# Single substitutions in a minibinder against a bacterial plasmid stabilization system protein

The target is a bacterial plasmid stabilization system protein.

Target sequence: MNLEKNWELKIDPGVYKDLSKIPKNYATKIWDAISYFSNSPYSGDIEKIKGEVNLWRRRVGVYRIFYEIYPKVNFIHILWIERRSSKTY

Starting binder sequence: VSEERRELYRRFNDAARRMSAALAERGRDVEVVLVDPDEVTDESEDETVVAMMEQKSALVEAGREVDPELARAFQEEVFALVREWLLLPD

Folding the sequences together gives this model.
Amino acid sequence: MNLEKNWELKIDPGVYKDLSKIPKNYATKIWDAISYFSNSPYSGDIEKIKGEVNLWRRRVGVYRIFYEIYPKVNFIHILWIERRSSKTY
Amino acid sequence: VSEERRELYRRFNDAARRMSAALAERGRDVEVVLVDPDEVTDESEDETVVAMMEQKSALVEAGREVDPELARAFQEEVFALVREWLLLPD
Repeated sequence: MNLEKNWELKIDPGVYKDLSKIPKNYATKIWDAISYFSNSPYSGDIEKIKGEVNLWRRRVGVYRIFYEIYPKVNFIHILWIERRSSKTY
Repeated sequence: VSEERRELYRRFNDAARRMSAALAERGRDVEVVLVDPDEVTDESEDETVVAMMEQKSALVEAGREVDPELARAFQEEVFALVREWLLLPD
């Protein structure tokens, strides 16, 4: 039984637009990951972004969820989603 | 928009209405602005969803102040509706 606190999620309006442009099978996986943040923002393949104060990244396949964590108030702000580029040239 | 999409917007409205009533029972009045599903166009749909999610955030925040379990149940209901929305054909 997960005894973690119930985190408050605020989702930037642009996230819904980002999701609508992503293929459905990936969009639902990303949404499931976002929905799980209310249980814990620290699970999964995550990394704190160097040079930013509260900015984090969660990997979901070829996509990344960007979000901020505010532990003092149990608050998470979901900001945007990006597809990782597979090419460097 | 498709009739399937209009039905989802009706379900969002119903959930918001129920949450507002539950908050009022607990002494917390939150004004809700319900979308008219018949007025949603392909061009206005993205902004309509944004407005509905902003409304959801306000209701969840109010719920956490008076009954955290109510707020959690409402958020889970809305999250399931968003998941259905993502699966609908364009």

All structures and outcomes described here are computed predictions, and binding has not been measured.

## Trial 1: D to G at position 67

Binder residue D67 sits in a loop and makes no lasting contact with the target. Replacing it with glycine leaves predicted binding essentially unchanged, so the starting design remains the parent, the best design so far on which each substitution is made. G67 also stays clear of the target, which probably explains why neither the lost charge nor the added flexibility matters.

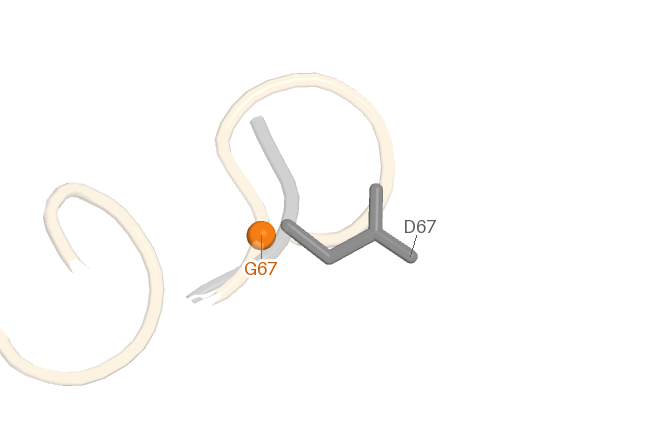
D to G at position 67, with the old side chain in gray and the new residue in orange; target residues, blue in the close-ups, are too distant to appear here. Here and below, any dashes link polar atoms that lie close in one sampled model; the description keeps to bonds found in a majority of the models.

## Trial 2: R to Q at position 83

In helix 3 of the binder, R83 lies against target T28, W31 and D32 and forms a salt bridge with D32. Glutamine here is predicted to weaken binding, and arginine stays. Q83 keeps only the contact with W31. The shorter, neutral side chain cannot pair charges with the aspartate, and this loss, together with the reduced packing, is the likely cost.

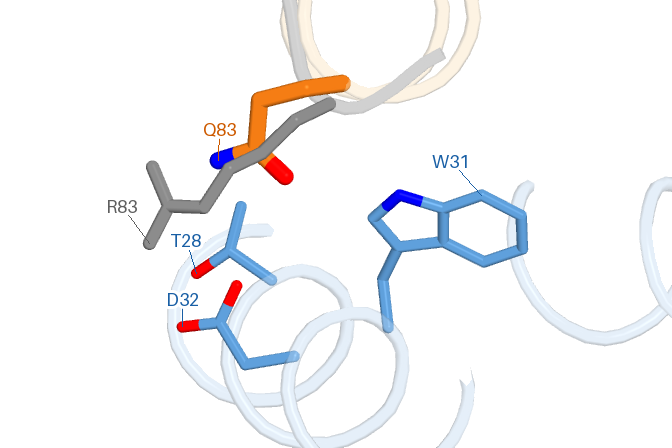
R to Q at position 83, with target T28, W31 and D32.

## Trial 3: R to F at position 72

Binder R72, also in helix 3, only grazes target N6. The substitution to phenylalanine is predicted to improve binding and is carried forward.

F72 rests against target N6, S38 and N39, and its backbone forms a hydrogen bond to N6. Contacts also appear along binder helix 2: V60 meets target E8, while K56 and R64 hydrogen-bond to the target backbone at L9 and V73, respectively. A flat ring can pack well even on polar residues, and here it may settle both helices against the target.

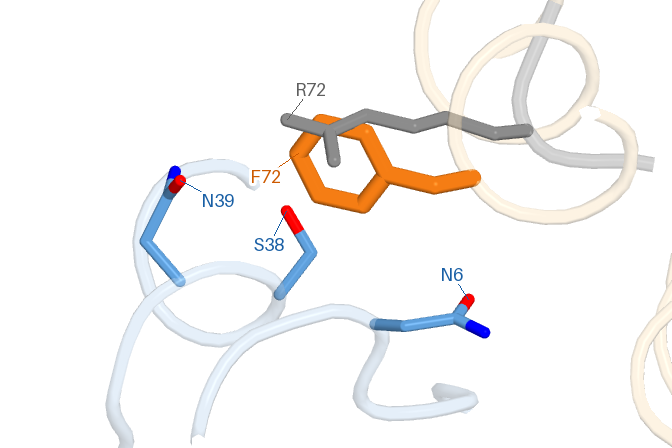
R to F at position 72, with target N6, S38 and N39.

## Trial 4: L to F at position 87

At the end of binder helix 3, L87 contacts target T28. Phenylalanine is strongly disfavored by the calculation, and the parent is kept. The variant cannot be placed on the target reliably, so its contacts are unknown. One possibility is that the larger, rigid ring does not fit where leucine lies.

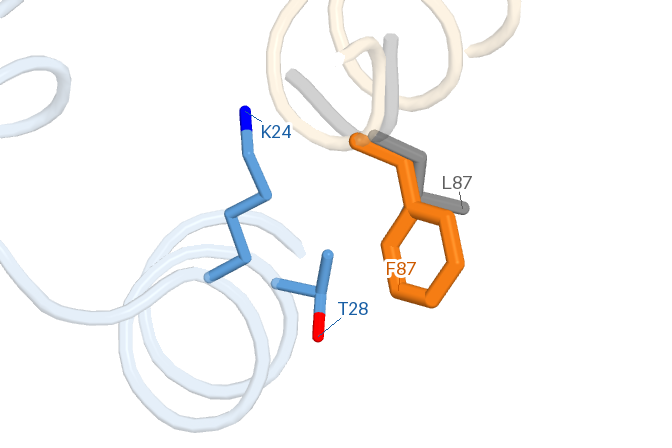
L to F at position 87, with target K24 and T28.

## Trial 5: L to R at position 86

The neighboring binder residue, L86, sits against the hydrophobic side chains of target L19 and W31. With arginine, predicted binding is much weaker, and the substitution is dropped. Again no dependable arrangement of the complex emerges. Bringing a charged group onto this nonpolar patch would probably strip it of water without offering an acidic partner.

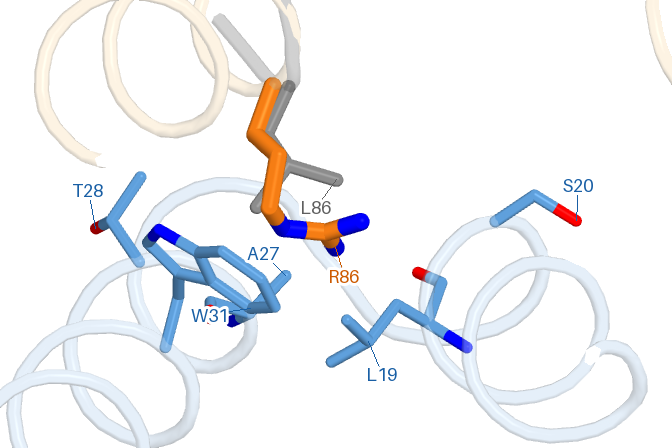
L to R at position 86, with the variant overlaid on the parent's pose beside target L19, S20, A27, T28 and W31.

## Trial 6: R to H at position 64

R64, in binder helix 2, contacts target E8 and N74, forms a salt bridge with E8 and hydrogen-bonds to the backbone of V73 and N74. Histidine makes no appreciable difference to predicted binding, and the parent retains arginine. H64 touches only target N6. The contacts do not explain the even outcome, although it suggests that these polar interactions are dispensable.

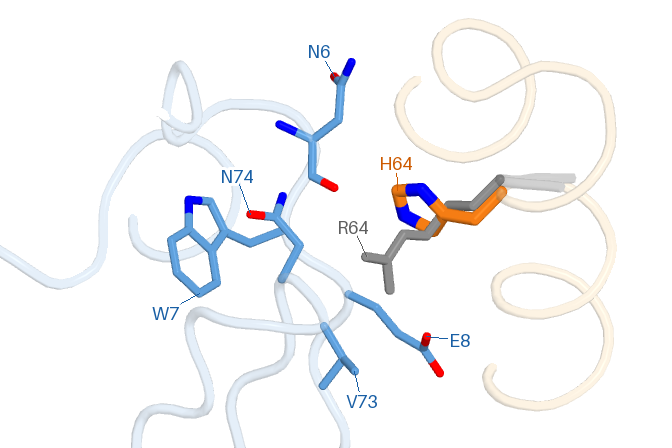
R to H at position 64, with target N6, W7, E8, V73 and N74.

## Trial 7: Q to K at position 75

From binder helix 3, Q75 hydrogen-bonds to the target backbone at W7 and L9. Lysine is predicted to impair binding and is not adopted.

K75 bonds to target S38 instead. Binder K56 loses its bond to target L9, and binder V60 and E61 both move away from target E8. An amide can both donate and accept hydrogen bonds, which suits an exposed stretch of backbone, whereas lysine can only donate. Any relief from separating the like charges of E61 and E8 appears too small to compensate.

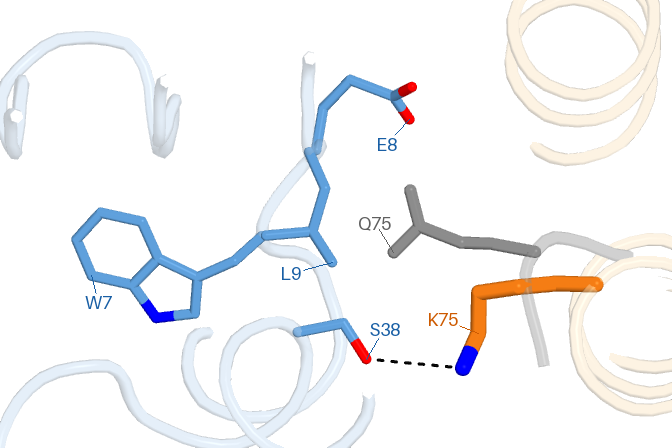
Q to K at position 75, with target W7, E8, L9 and S38.

## Trial 8: V to W at position 82

Binder V82 lies in helix 3, against target W31. The calculation disfavors tryptophan at this position, so valine is kept. W82 still touches W31 but gains no other partner, and binder F72 loses contact with target N39. The bulky indole may nudge the helix out of its preferred position.

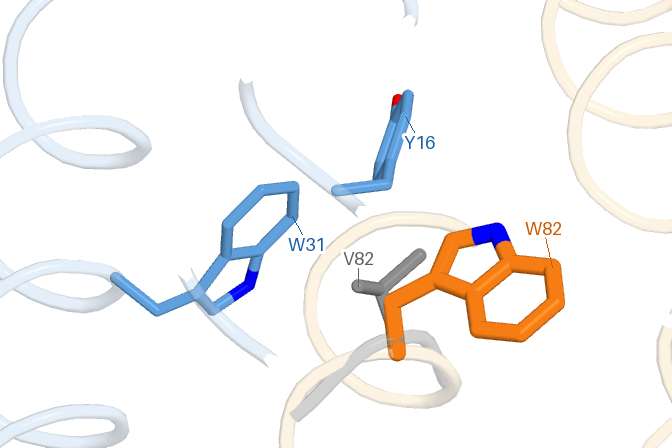
V to W at position 82, with target Y16 and W31.

## Trial 9: F to R at position 79

F79, in the middle of binder helix 3, nestles among target L9, W31 and S35, with a hydrogen bond from its backbone to W31. Predicted binding is weaker with arginine, and the parent stands.

R79 preserves the interactions with W31 and S35 but no longer touches L9. The helix 2 contacts gained in trial 3 also disappear. The site seems to need a nonpolar ring spanning target L9 and W31, a role that a flexible, charged side chain fills only in part.

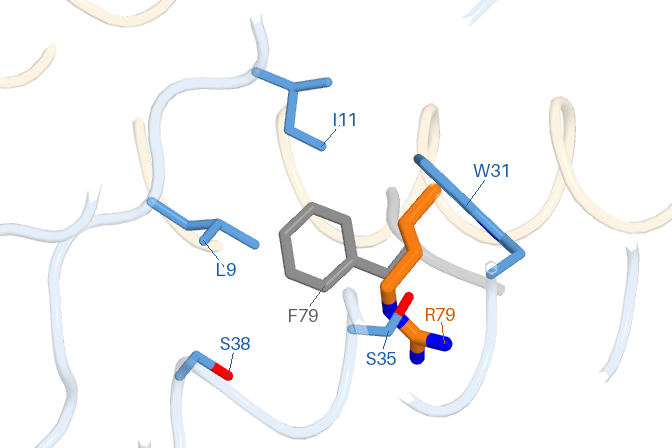
F to R at position 79, with target L9, I11, W31, S35 and S38.

## Trial 10: Q to R at position 75

This trial returns to binder Q75 and its bonds to the backbone of target W7 and L9. Arginine is predicted to weaken binding, so glutamine remains. Like lysine, R75 bonds to target S38 in place of the backbone. Binder R64 gains a bond to the backbone of target N6, but the helix 2 contacts from trial 3 are lost. A long side chain that only donates hydrogen bonds again appears to be a poor replacement for the amide.

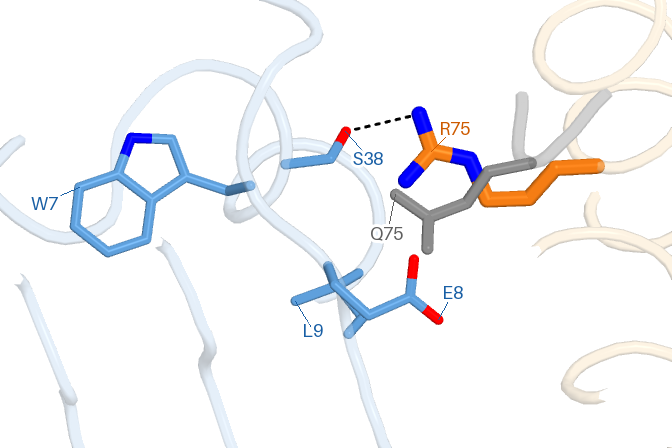
Q to R at position 75, with target W7, E8, L9 and S38.

## Trial 11: Q to A at position 75

Here binder Q75, with the same bonds to target W7 and L9, is replaced by alanine. The change is predicted to impair binding severely and is discarded. A75 makes no persistent contact with the target, and the same helix 2 contacts are lost. Because a small, neutral residue also fares poorly, charge or bulk alone is unlikely to explain the lysine and arginine results. All three variants lack the bonds to the target backbone, and alanine also lacks the alternative bond to S38.

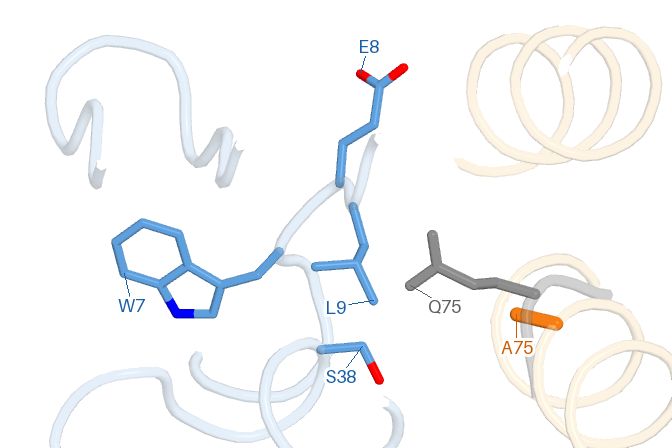
Q to A at position 75, with target W7, E8, L9 and S38.

## Trial 12: A to L at position 71

Binder A71, early in helix 3, makes only glancing contact with target N6. Leucine is neither favored nor disfavored by the calculation, and the parent keeps alanine.

L71 just brushes target E8. Elsewhere, binder F72, V82 and W85 gain contacts with target W7, Y16 and S20, respectively, and binder E61 moves away from E8. However, binder R64 loses its bonds to the backbone of target V73 and N74. These gains and losses may roughly cancel.

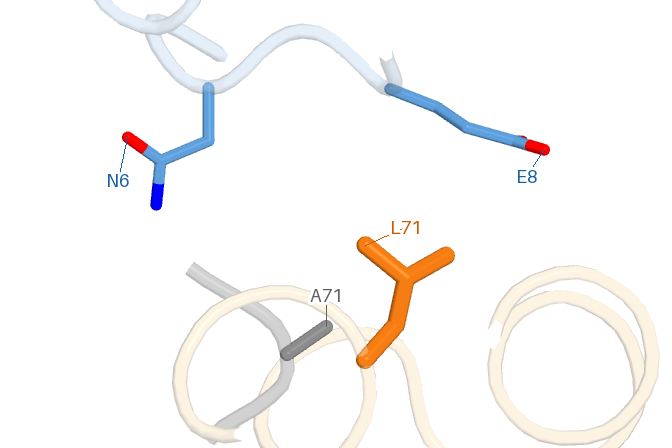
A to L at position 71, with target N6 and E8.

## Trial 13: V to Q at position 82

Binder V82, which contacts target W31, is now changed to glutamine. Predicted binding weakens, and valine again stays. Q82 reaches target Y16 as well as W31, while binder F72 loses target N39, as it does in the tryptophan variant. A polar amide may be poorly suited to these aromatic neighbors. Both replacements are also larger than valine, which suggests a preference for a compact side chain.

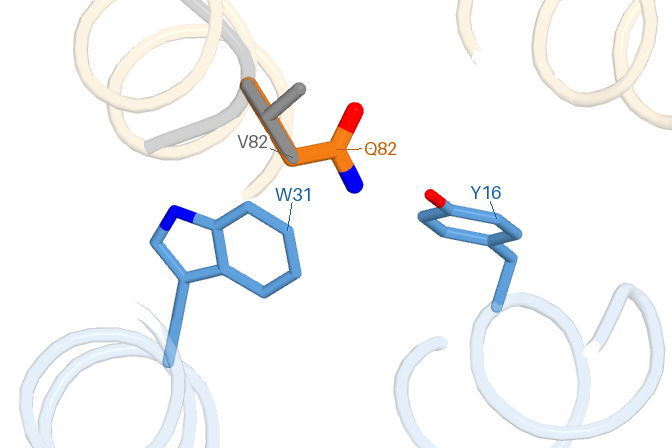
V to Q at position 82, with target Y16 and W31.

## Trial 14: M to I at position 53

M53, in binder helix 2, lies against target Y16. Isoleucine is predicted to weaken binding greatly and is not retained. I53 still contacts Y16, and the only loss is between binder F72 and target N39, so the contacts do not account for the size of the effect. Possibly the branched isoleucine cannot follow the ring surface as flexible methionine does.

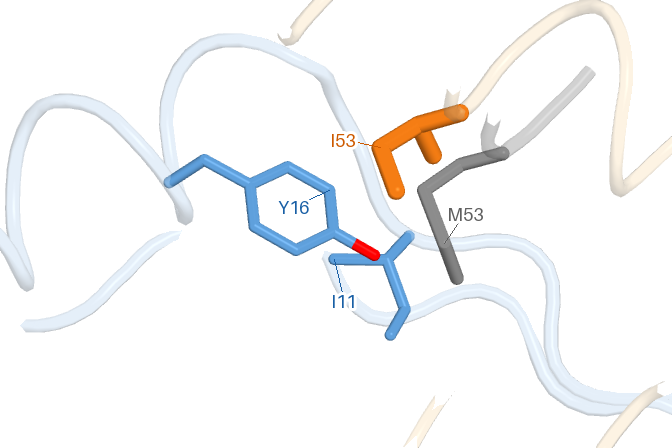
M to I at position 53, with target I11 and Y16.

## Trial 15: E to Q at position 76

In binder helix 3, E76 forms a hydrogen bond with target S38. The calculation favors glutamine, and this variant, which also carries F72, becomes the parent. Q76 bonds to the same serine, so no new contact explains the gain. A neutral amide may be cheaper to bury partly than a carboxylate whose partner is uncharged.

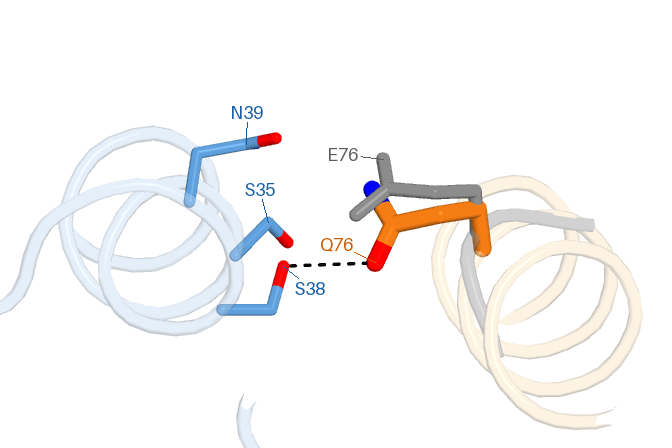
E to Q at position 76, with target S35, S38 and N39.

## Trial 16: F to R at position 72

Binder F72, which touches target N6, S38 and N39, is returned to the starting arginine. Predicted binding is far weaker, and phenylalanine is kept. R72 scarcely reaches N6, and the contacts of binder K56, V60 and R64 with target L9, E8 and V73 vanish. This mirrors trial 3 and supports the inference that the ring helps position the wider interface.

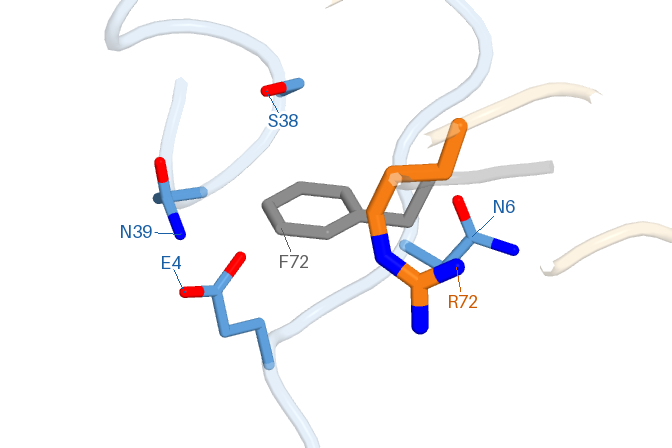
F to R at position 72, with target E4, N6, S38 and N39.

## Trial 17: R to K at position 64

In the current parent, binder R64 lies against target E8, forms a salt bridge with it and hydrogen-bonds to the target backbone at N6, V73 and N74. Lysine is predicted to strengthen binding and is carried forward.

K64 keeps all of these interactions except the bond to N6, and binder Q75 gains a hydrogen bond to target S38. The smaller charged group may fit this site while letting helix 3 sit more favorably. Since histidine is tolerated without the salt bridge in an earlier parent, fit may matter more here than charge alone.

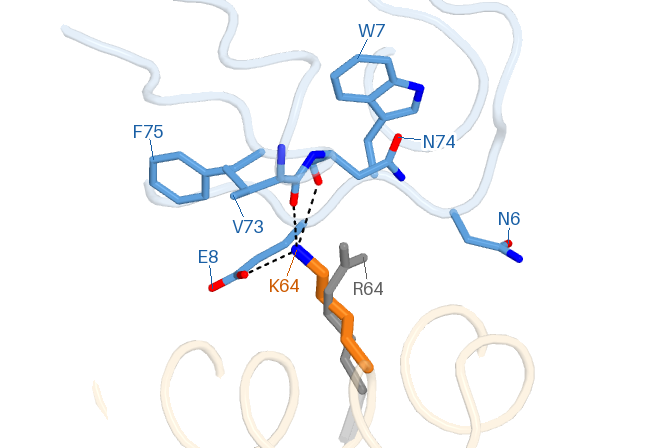
R to K at position 64, with target N6, W7, E8, V73, N74 and F75.

## Trial 18: L to E at position 87

Binder L87, resting on target T28, is replaced by glutamate. The substitution is predicted to impair binding, and the parent is unchanged. E87 still touches T28, but binder R83 no longer does, while binder F79 gains a contact with target I11. A carboxylate is probably a poorer partner than leucine for the threonine methyl group. Together with the phenylalanine result, this suggests that both shape and nonpolar character count.

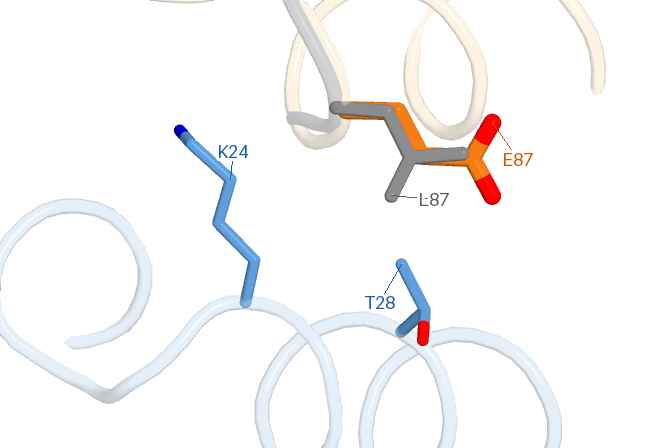
L to E at position 87, with target K24 and T28.

## The final design and what the target favors

The best design is that of trial 17, which combines R to K at position 64, R to F at position 72 and E to Q at position 76. Its predicted binding is far stronger than that of the starting design, and its interface is modelled with confidence.

Final binder sequence: VSEERRELYRRFNDAARRMSAALAERGRDVEVVLVDPDEVTDESEDETVVAMMEQKSALVEAGKEVDPELAFAFQQEVFALVREWLLLPD

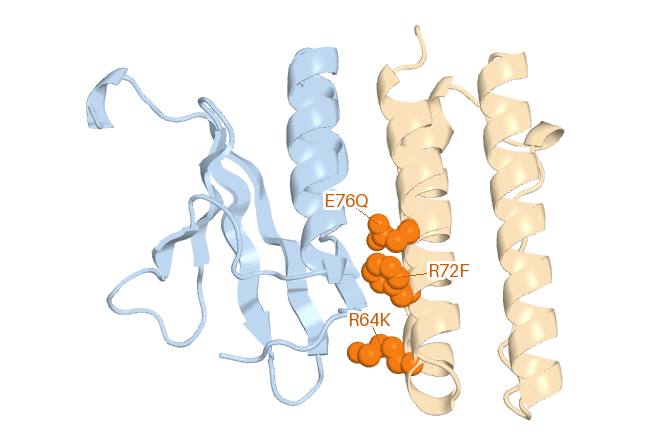
The final complex, with the target in pale blue, the binder in pale orange and the side chains that differ from the start as orange spheres.

The predictions favor a nonpolar binder face around target W31 and its neighbors. This means an aromatic ring at position 79 that also reaches target L9, a compact valine at 82, and leucines at 86 and 87 against target L19 and T28. Methionine at binder position 53 suits target Y16, and arginine at 83 borders the patch by pairing with target D32.

Toward the other end of the interface, they favor glutamine at binder position 75 to bond with the backbone of target W7 and L9, phenylalanine at 72 against target N6 and S38, and a neutral amide at 76 beside S38. Lysine is the preferred residue tried at 64, next to target E8. Binder positions 67 and 71 tolerate the substitutions tested.

The calculation disfavors charged residues at binder positions 72, 79, 86 and 87, larger side chains at 82, glutamine at 83, and every replacement tried at 75. Hydrophobicity alone does not appear sufficient, since isoleucine at 53 and phenylalanine at 87 both preserve it and are both predicted to weaken binding greatly.